Designing a Minibinder for OrgB

How does a small protein grip a surface where oily side chains lie among charged and polar ones? Covering nonpolar groups is generally favorable, but any polar group covered along with them loses its water and needs a new partner. This is the problem posed by a largely helical site on OrgB, the oxygen-regulated invasion protein of Enterobacteriaceae. Our binder has 75 residues and meets the site with two helices.

The target sequence: MPRDIPINTFPRPPLGGVLIERNALQKTLSFRRLEQQARQRAKQLVKDAQKEAQVLQEQACREGFQQGMLYALQQVATYLSDSNLALSCWQKQLEQQAREMLGASVSHPETLFLVLDEWLSGLSAADMSVNIVLPEAMKGRHADVVSRVAGENGGMVHIGYHPGTNVIFRCGEEIAEFSPAEFTDVGSHRLLVKNHPALNGDCCRLSRDALARFTEYCRTLDRETGEQTPDK

The starting binder: SEEEEEKEIEKEDVEEAYEAYVEKKKKIYEELGKEGFPGLALFLFEDEVEQLSIVKKLLKESFSDMIREYVRGRR

Predicted structure:
Amino acid sequence: MPRDIPINTFPRPPLGGVLIERNALQKTLSFRRLEQQARQRAKQLVKDAQKEAQVLQEQACREGFQQGMLYALQQVATYLSDSNLALSCWQKQLEQQAREMLGASVSHPETLFLVLDEWLSGLSAADMSVNIVLPEAMKGRHADVVSRVAGENGGMVHIGYHPGTNVIFRCGEEIAEFSPAEFTDVGSHRLLVKNHPALNGDCCRLSRDALARFTEYCRTLDRETGEQTPDK
Amino acid sequence: SEEEEEKEIEKEDVEEAYEAYVEKKKKIYEELGKEGFPGLALFLFEDEVEQLSIVKKLLKESFSDMIREYVRGRR
């Protein structure tokens, strides 16, 4: 990883060439100034490439650009006119987004307390000892866990920790496991299925909003390319 | 009610997840915009945020019940 220059930062009097006193320092400062100029030129190159790419796209693929615009308009119009088709086209993407948000939400420590409360409330008898194994990430919340468990179960409860992400419950011969990964996979699909009617309404609104934003983006492009002389 | 209290807690967790996701995507689209086409990058970012807001709404309404149903099914 030696991409930095400072491995030779202190002066040395080597044979013949590396008197790093004043002249080497001045060359180093000149190099740093040139490096700054190169960095500023790189920024300008990106800006110029953006303009050139727009021009080339317009020149090289005028028909392709027109077809791209027509295709985008057709997709938005299809979403506006057919909520079920729009939902079908977006279902995979919405499911992936739901998976990511569910995964983040289920990783929150307060979600674990919901899991604990629900499992404990479902115990048929307070007669047996209960063993709970939690992720080690919850060790910092041990007092909160103990307080929550003591309030929910009058029987004997043993709490352990392990390096995984799952929660393991044992009561007598019954063993249950809460898997955040499995919950996330099942939940992302079920969330969309359960809410299908609401999703139809949201899809129609999204299609209309997307059309409006796409139209505004296109108007912005036209104004930038058909530039007027600025008053200033 | 107890559902309303849990809904309030669930709402905070889901909102935090939403904000983290949006911030992550914002950084990605800003980086793409620096490489060129910043107007297109902004449009794509805004479109993705609109989709995420649908998912956030559904989760705020359902997350607590989804947890309970899952746990009950694992007995």

Nothing here is measured in a lab: every structure and every effect is a computer prediction. Each mutant is made from the best design so far, called the reference, and compared with it. The starting binder is our first reference.

1. Problem: In which direction do E35M and S62M together push binding? Solution: Nowhere; predicted binding stays about where it is. Binder position 35, in the first helix, has no lasting contact as either glutamate or methionine. In the second helix, Ser62 only grazes the target's Leu191, whereas Met62 lies against both Leu191 and Lys194. The added contact brings no evident benefit, and neither replacement is kept.

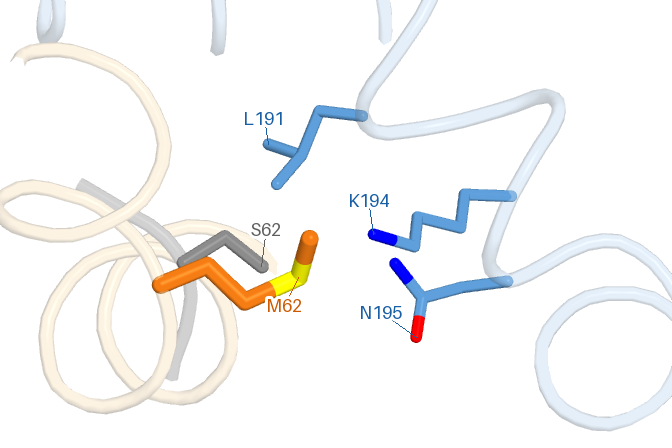
S62M beside target Leu191, Lys194 and Asn195, with the old side chain in gray, the new one in orange and target residues in blue. Throughout, dashed lines are the polar contacts of just the one model drawn; the text goes by what most predictions agree on, which may be fewer bonds.

2. Problem: Would you rate L40D as positive, negative or null for affinity? Solution: Negative, by prediction. Leu40, in the binder's second helix, lightly brushes target Tyr217. Aspartate rests against that tyrosine and hydrogen-bonds to it, so why the loss? Plausibly, drawing a carboxylate partly out of water costs more than the bond repays. Leu40 stays.

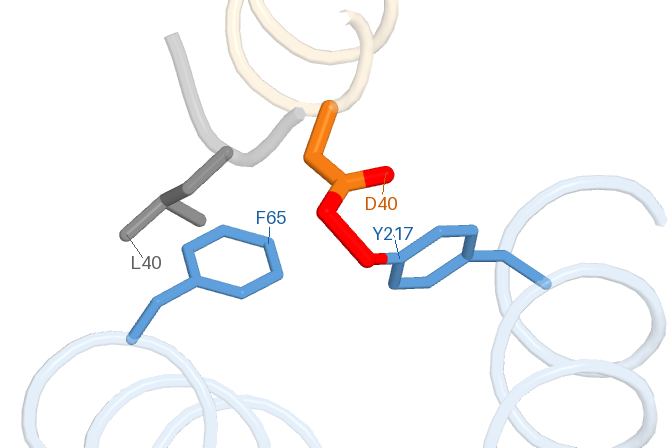
L40D with target Phe65 and Tyr217.

3. Problem: Is binding better after D13I, or not? Solution: Better, yes, and by a large predicted margin. Asp13, in the binder's first helix, touches and hydrogen-bonds to target His108. Isoleucine gives up the bond but lies across target Ser105, His108 and Glu110, while binder Ala17 gains contact with target Met101. A branched nonpolar group probably covers this patch better, and it also removes a negative charge near Glu110. This mutant becomes the reference.

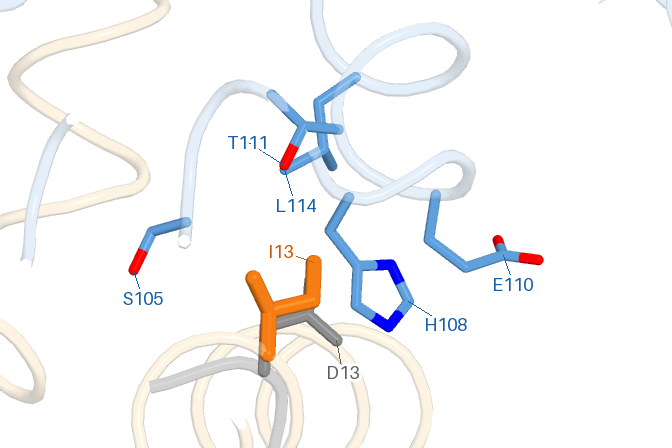
D13I among target Ser105, His108, Glu110, Thr111 and Leu114.

4. Problem: Which way does V55W move binding? Solution: Neither way, as modelled. Val55, midway along the binder's second helix, sits against target Gln97, Ala98 and Met101. Tryptophan leaves Met101 and extends to target Leu94, Leu191, Leu192 and Leu199, but binder Leu58 loses its own contact with Leu191. The big ring may simply trade one set of contacts for another. We keep Val55.

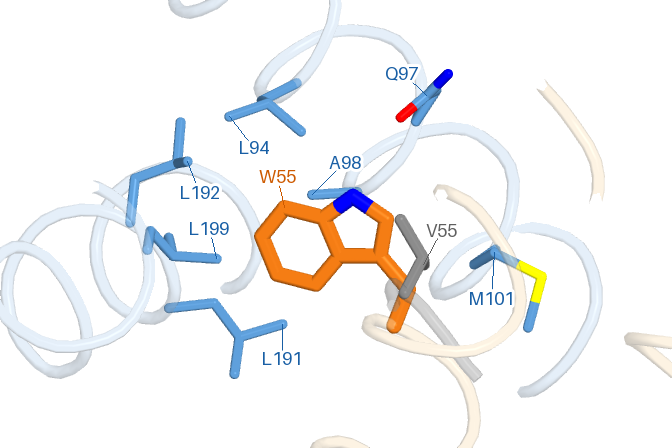
V55W with target Leu94, Gln97, Ala98, Met101, Leu191, Leu192 and Leu199.

5. Problem: Is R75L positive, negative or null for affinity? Solution: Most likely null, the prediction says. Arg75, the binder's last residue, hydrogen-bonds to the backbone of target Trp119 and leans on Trp119 and Gly122. Leucine retains only a faint touch on Trp119. Chain ends are often mobile, which may explain why these contacts count for little. The reference is unchanged.

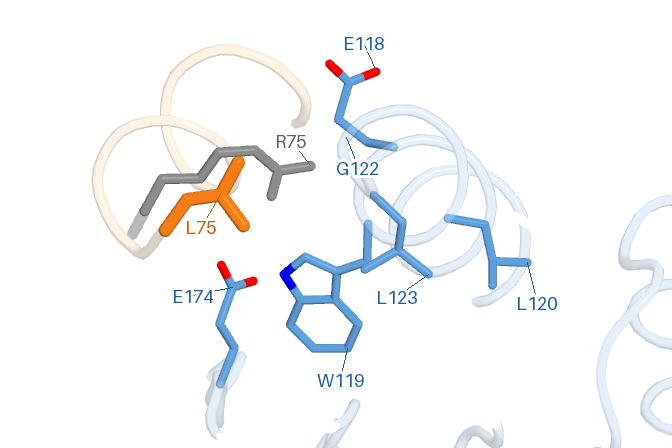
R75L near target Glu118, Trp119 and Gly122.

6. Problem: Is binding better after Q51D with K56I, or not? Solution: Not; it is predicted to be worse. In the binder's second helix, Gln51 rests on target Trp90 and hydrogen-bonds to Gln93; aspartate keeps only the Trp90 contact. Binder Ile56 meets target Met101 more fully than the lysine does, while binder Glu50 loses contact with target Leu206. A charge beside the tryptophan ring is a reasonable suspect, but we cannot separate the two replacements. Both are dropped.

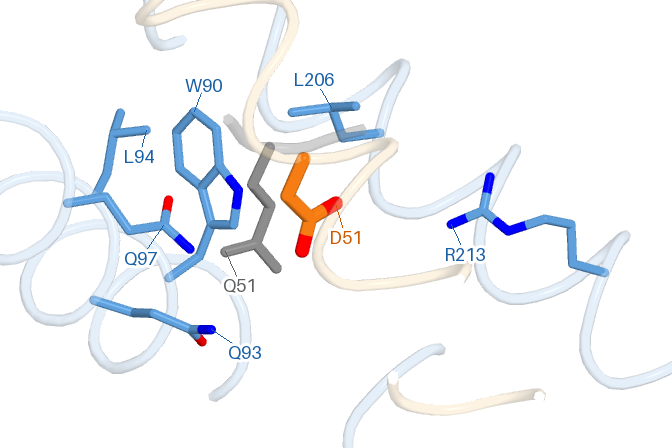
Q51D with target Trp90, Gln93, Leu94 and Gln97.

7. Problem: In which direction do Q51I and M66K push binding? Solution: Downward, in the prediction. Binder Ile51 loses the glutamine's hydrogen bond but contacts target Trp90, Gln93, Leu94 and Gln97. Farther along the same binder helix, Met66 nestles against target Leu102, Phe183 and Gly187, of which lysine keeps only Phe183. Putting a charge in that oily patch is the likelier cause, although M66K is not tested alone. Neither replacement goes forward.

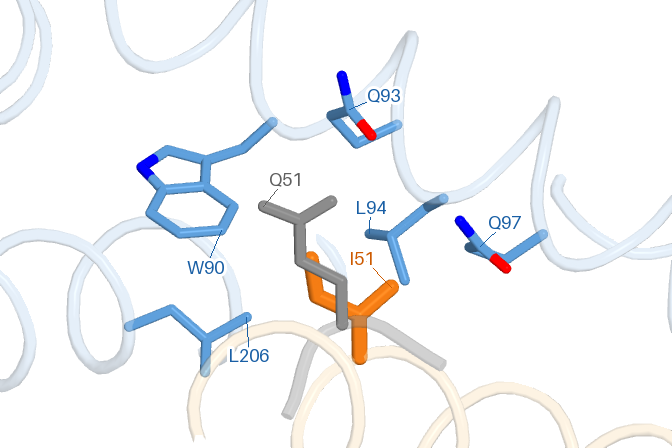
Q51I beside target Trp90, Gln93, Leu94, Gln97 and Leu206.

8. Problem: How would you rate L59H for affinity: positive, negative or null? Solution: Negative, as computed. Leu59, in the binder's second helix, fits against target Met101, Leu102 and Leu191. Histidine keeps the first two, loses Leu191 and hydrogen-bonds to target Ser105. A salt bridge also appears between binder Glu69 and target Arg190. These polar gains seem poor compensation for disturbing a hydrophobic cluster, and Leu59 remains.

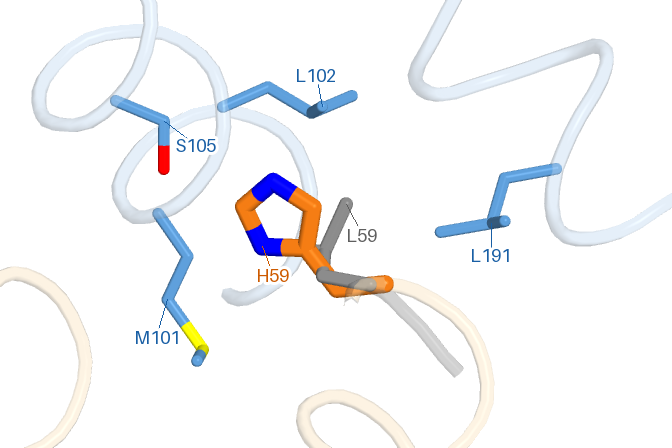
L59H among target Met101, Leu102, Ser105 and Leu191.

9. Problem: Does Q51V make binding better, or not? Solution: Not better; predicted binding is about the same. Valine forgoes the hydrogen bond to target Gln93, keeps Trp90 and adds Leu94, Gln97 and Leu206. Binder Glu48 also gains a hydrogen bond to target Gln97. Position 51 thus appears to tolerate a branched nonpolar residue, which strengthens our suspicion of M66K without proving it. The reference keeps Gln51.

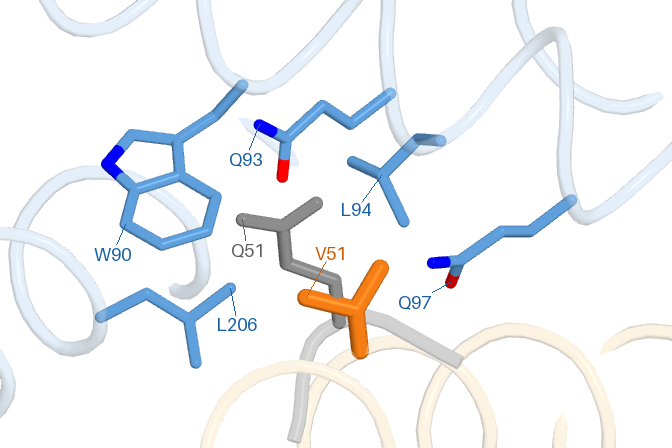
Q51V with target Trp90, Gln93, Leu94, Gln97 and Leu206.

10. Problem: Where does D47S push binding? Solution: Nowhere; the prediction holds roughly steady. Asp47, in the binder's second helix, forms a salt bridge with target Arg213. Serine merely skims target Gln75, Trp90 and Arg213, while binder Glu46 comes into contact with that arginine. Either the bridge is worth little or the shifts around it compensate. The serine is not adopted.

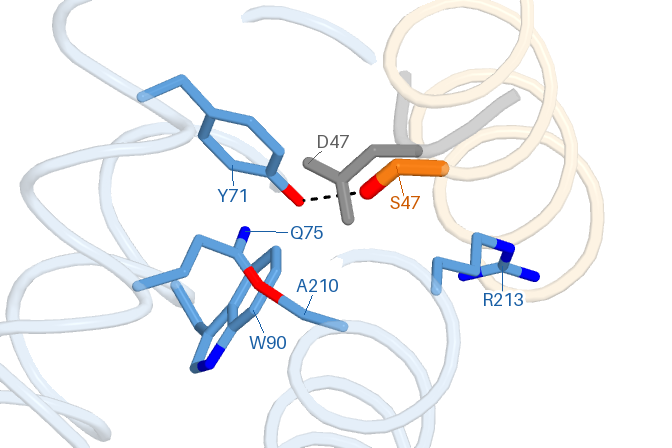
D47S near target Gln75, Trp90 and Arg213.

11. Problem: Should we call L52A positive, negative or null for affinity? Solution: Positive, according to the prediction. Leu52, in the binder's second helix, presses on target Gln97 and Met101, which alanine hardly reaches. Elsewhere, binder Phe63 gains target Val106, but binder Ile9 and Ile67 both lose contacts. The contacts do not explain the improvement, and relief of crowding is only a guess. L52A joins D13I in the new reference.

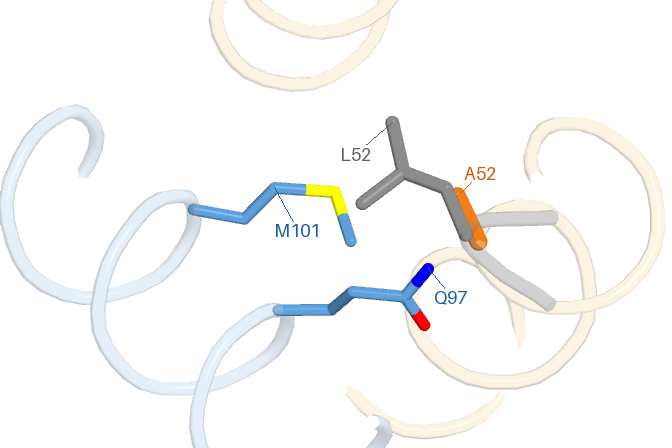
L52A opposite target Gln97 and Met101.

12. Problem: Is binding better after E6D and L58F, or not? Solution: Not better; it is essentially unchanged as modelled. Glu6, in the binder's first helix, lies near the like charge of target Asp117, while the shorter aspartate has no persistent contact. In the second helix, Phe58 keeps the leucine's contacts with target Leu191, Asn195 and Leu199 and adds Ala198. Leucine may already cover this patch adequately. Neither replacement is retained.

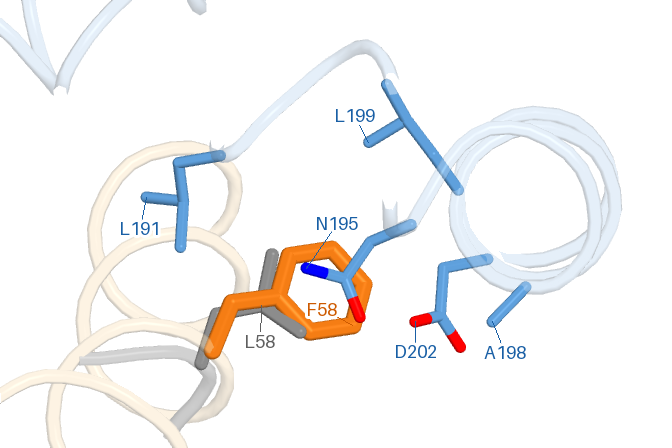
L58F with target Leu191, Asn195, Ala198 and Leu199.

13. Problem: In which direction does E6K move binding? Solution: Neither; computed binding stays put. Lysine turns the like-charge pairing with target Asp117 into a salt bridge and also contacts target Leu114. Meanwhile, binder Phe63 loses target Val106 and Thr111. Those losses may offset the gain, or water may screen the charges enough that their signs matter little. Glu6 stays.

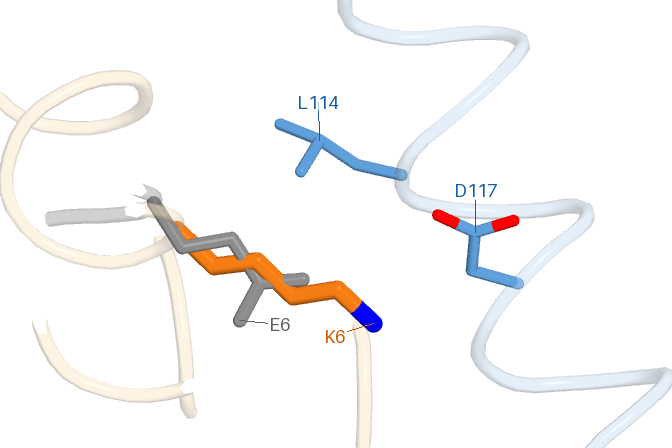
E6K beside target Leu114 and Asp117.

14. Problem: Would you rate Y70W as positive, negative or null for affinity? Solution: Null is the prediction. Tyr70, late in the binder's second helix, contacts target Phe178, Glu182 and Phe183, and hydrogen-bonds to Glu182 and the backbone of Ser179. Tryptophan keeps both phenylalanines and loses the bonds. This suggests that aromatic packing matters more here than the hydroxyl does. We keep Tyr70.

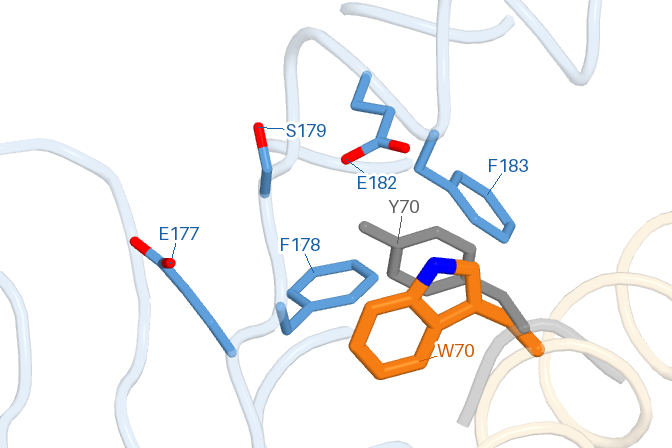
Y70W among target Phe178, Ser179, Glu182 and Phe183.

15. Problem: Is binding better after E10T with D47L, or not? Solution: Better, yes, as predicted. In the binder's first helix, Glu10 rests on target Leu114, which threonine scarcely meets. Binder Leu47 exchanges the salt bridge to target Arg213 for packing against Tyr79, Trp90 and Leu206. Binder Tyr21 also gains a hydrogen bond to target Gln97, and binder Lys57 a salt bridge to target Asp202. Since serine at 47 changes little, filling this nonpolar patch is a likelier explanation than removing the charge, though E10T may contribute. Both replacements enter the reference.

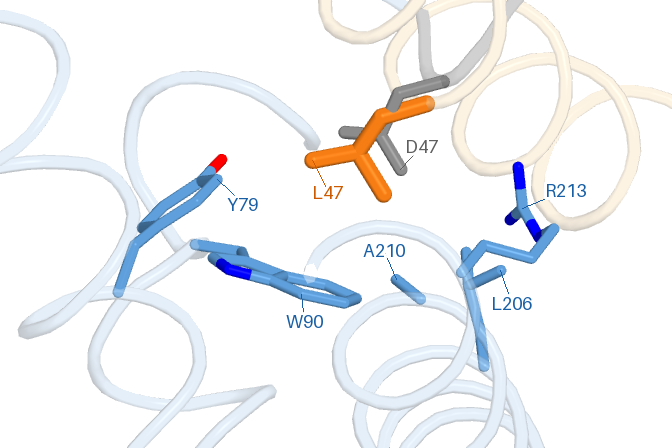
D47L with target Tyr79, Trp90, Leu206 and Arg213.

16. Problem: Which way does F37I push binding? Solution: Nowhere much, in the prediction. Phe37, in the loop between the binder's helices, lies on target Met69. Isoleucine leaves that residue and just brushes target Tyr217, and the bridge from binder Lys57 to target Asp202 disappears. Neither lost contact appears essential. The reference stands.

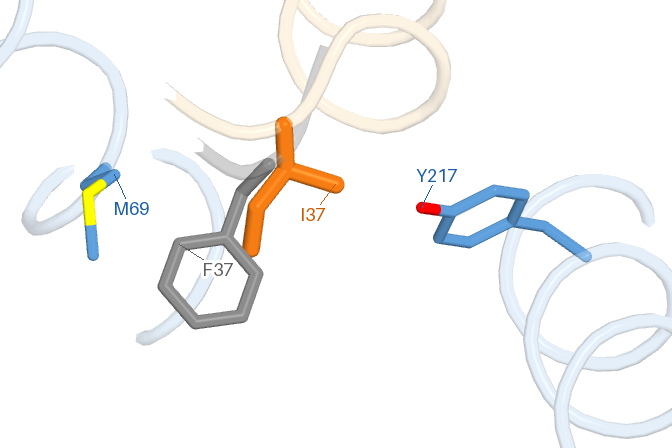
F37I near target Met69 and Tyr217.

The best design overall is mutant 15, which carries E10T, D13I, D47L and L52A. It is predicted to bind far better than the starting binder, and its interface is modelled with confidence.

Its sequence: SEEEEEKEITKEIVEEAYEAYVEKKKKIYEELGKEGFPGLALFLFELEVEQASIVKKLLKESFSDMIREYVRGRR

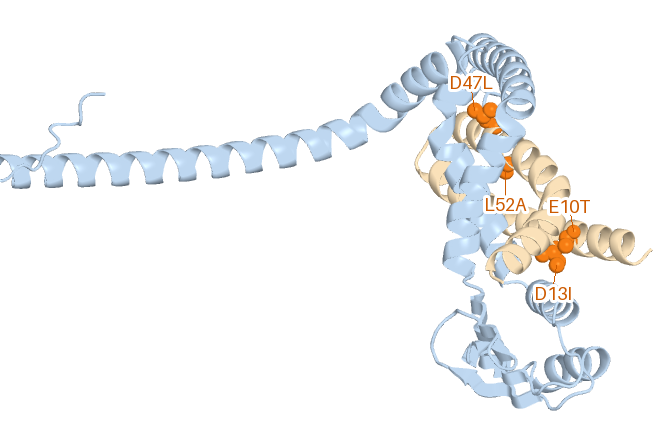
The whole final complex, with the target in pale blue, the binder in pale orange and the side chains that differ from the start as orange spheres.

So what does OrgB want from a binder? The predictions favor a long nonpolar face on the second helix. Binder Val55, Leu58, Leu59, Phe63, Met66 and Ile67 cover a target surface that includes Met101, Leu102, Phe183 and Leu191, although Phe63 and Ile67 are never varied here. An aromatic residue at binder position 70 extends this face to target Phe178, and leucine at 47, favored in company with Thr10, extends it the other way to target Tyr79, Trp90 and Leu206.

The strongest predicted preference is for isoleucine over aspartate at binder position 13, against target His108 and Glu110. Bulk alone is not rewarded: alanine is favored over leucine at binder position 52, and large rings at 55 or 58 bring no clear gain.

The predictions disfavor aspartate at binder position 40 and histidine at 59. Less certainly, because each comes with a second replacement, they also disfavor aspartate at 51 and lysine at 66. Above all, they argue against giving up a well-placed nonpolar side chain for the sake of a new hydrogen bond.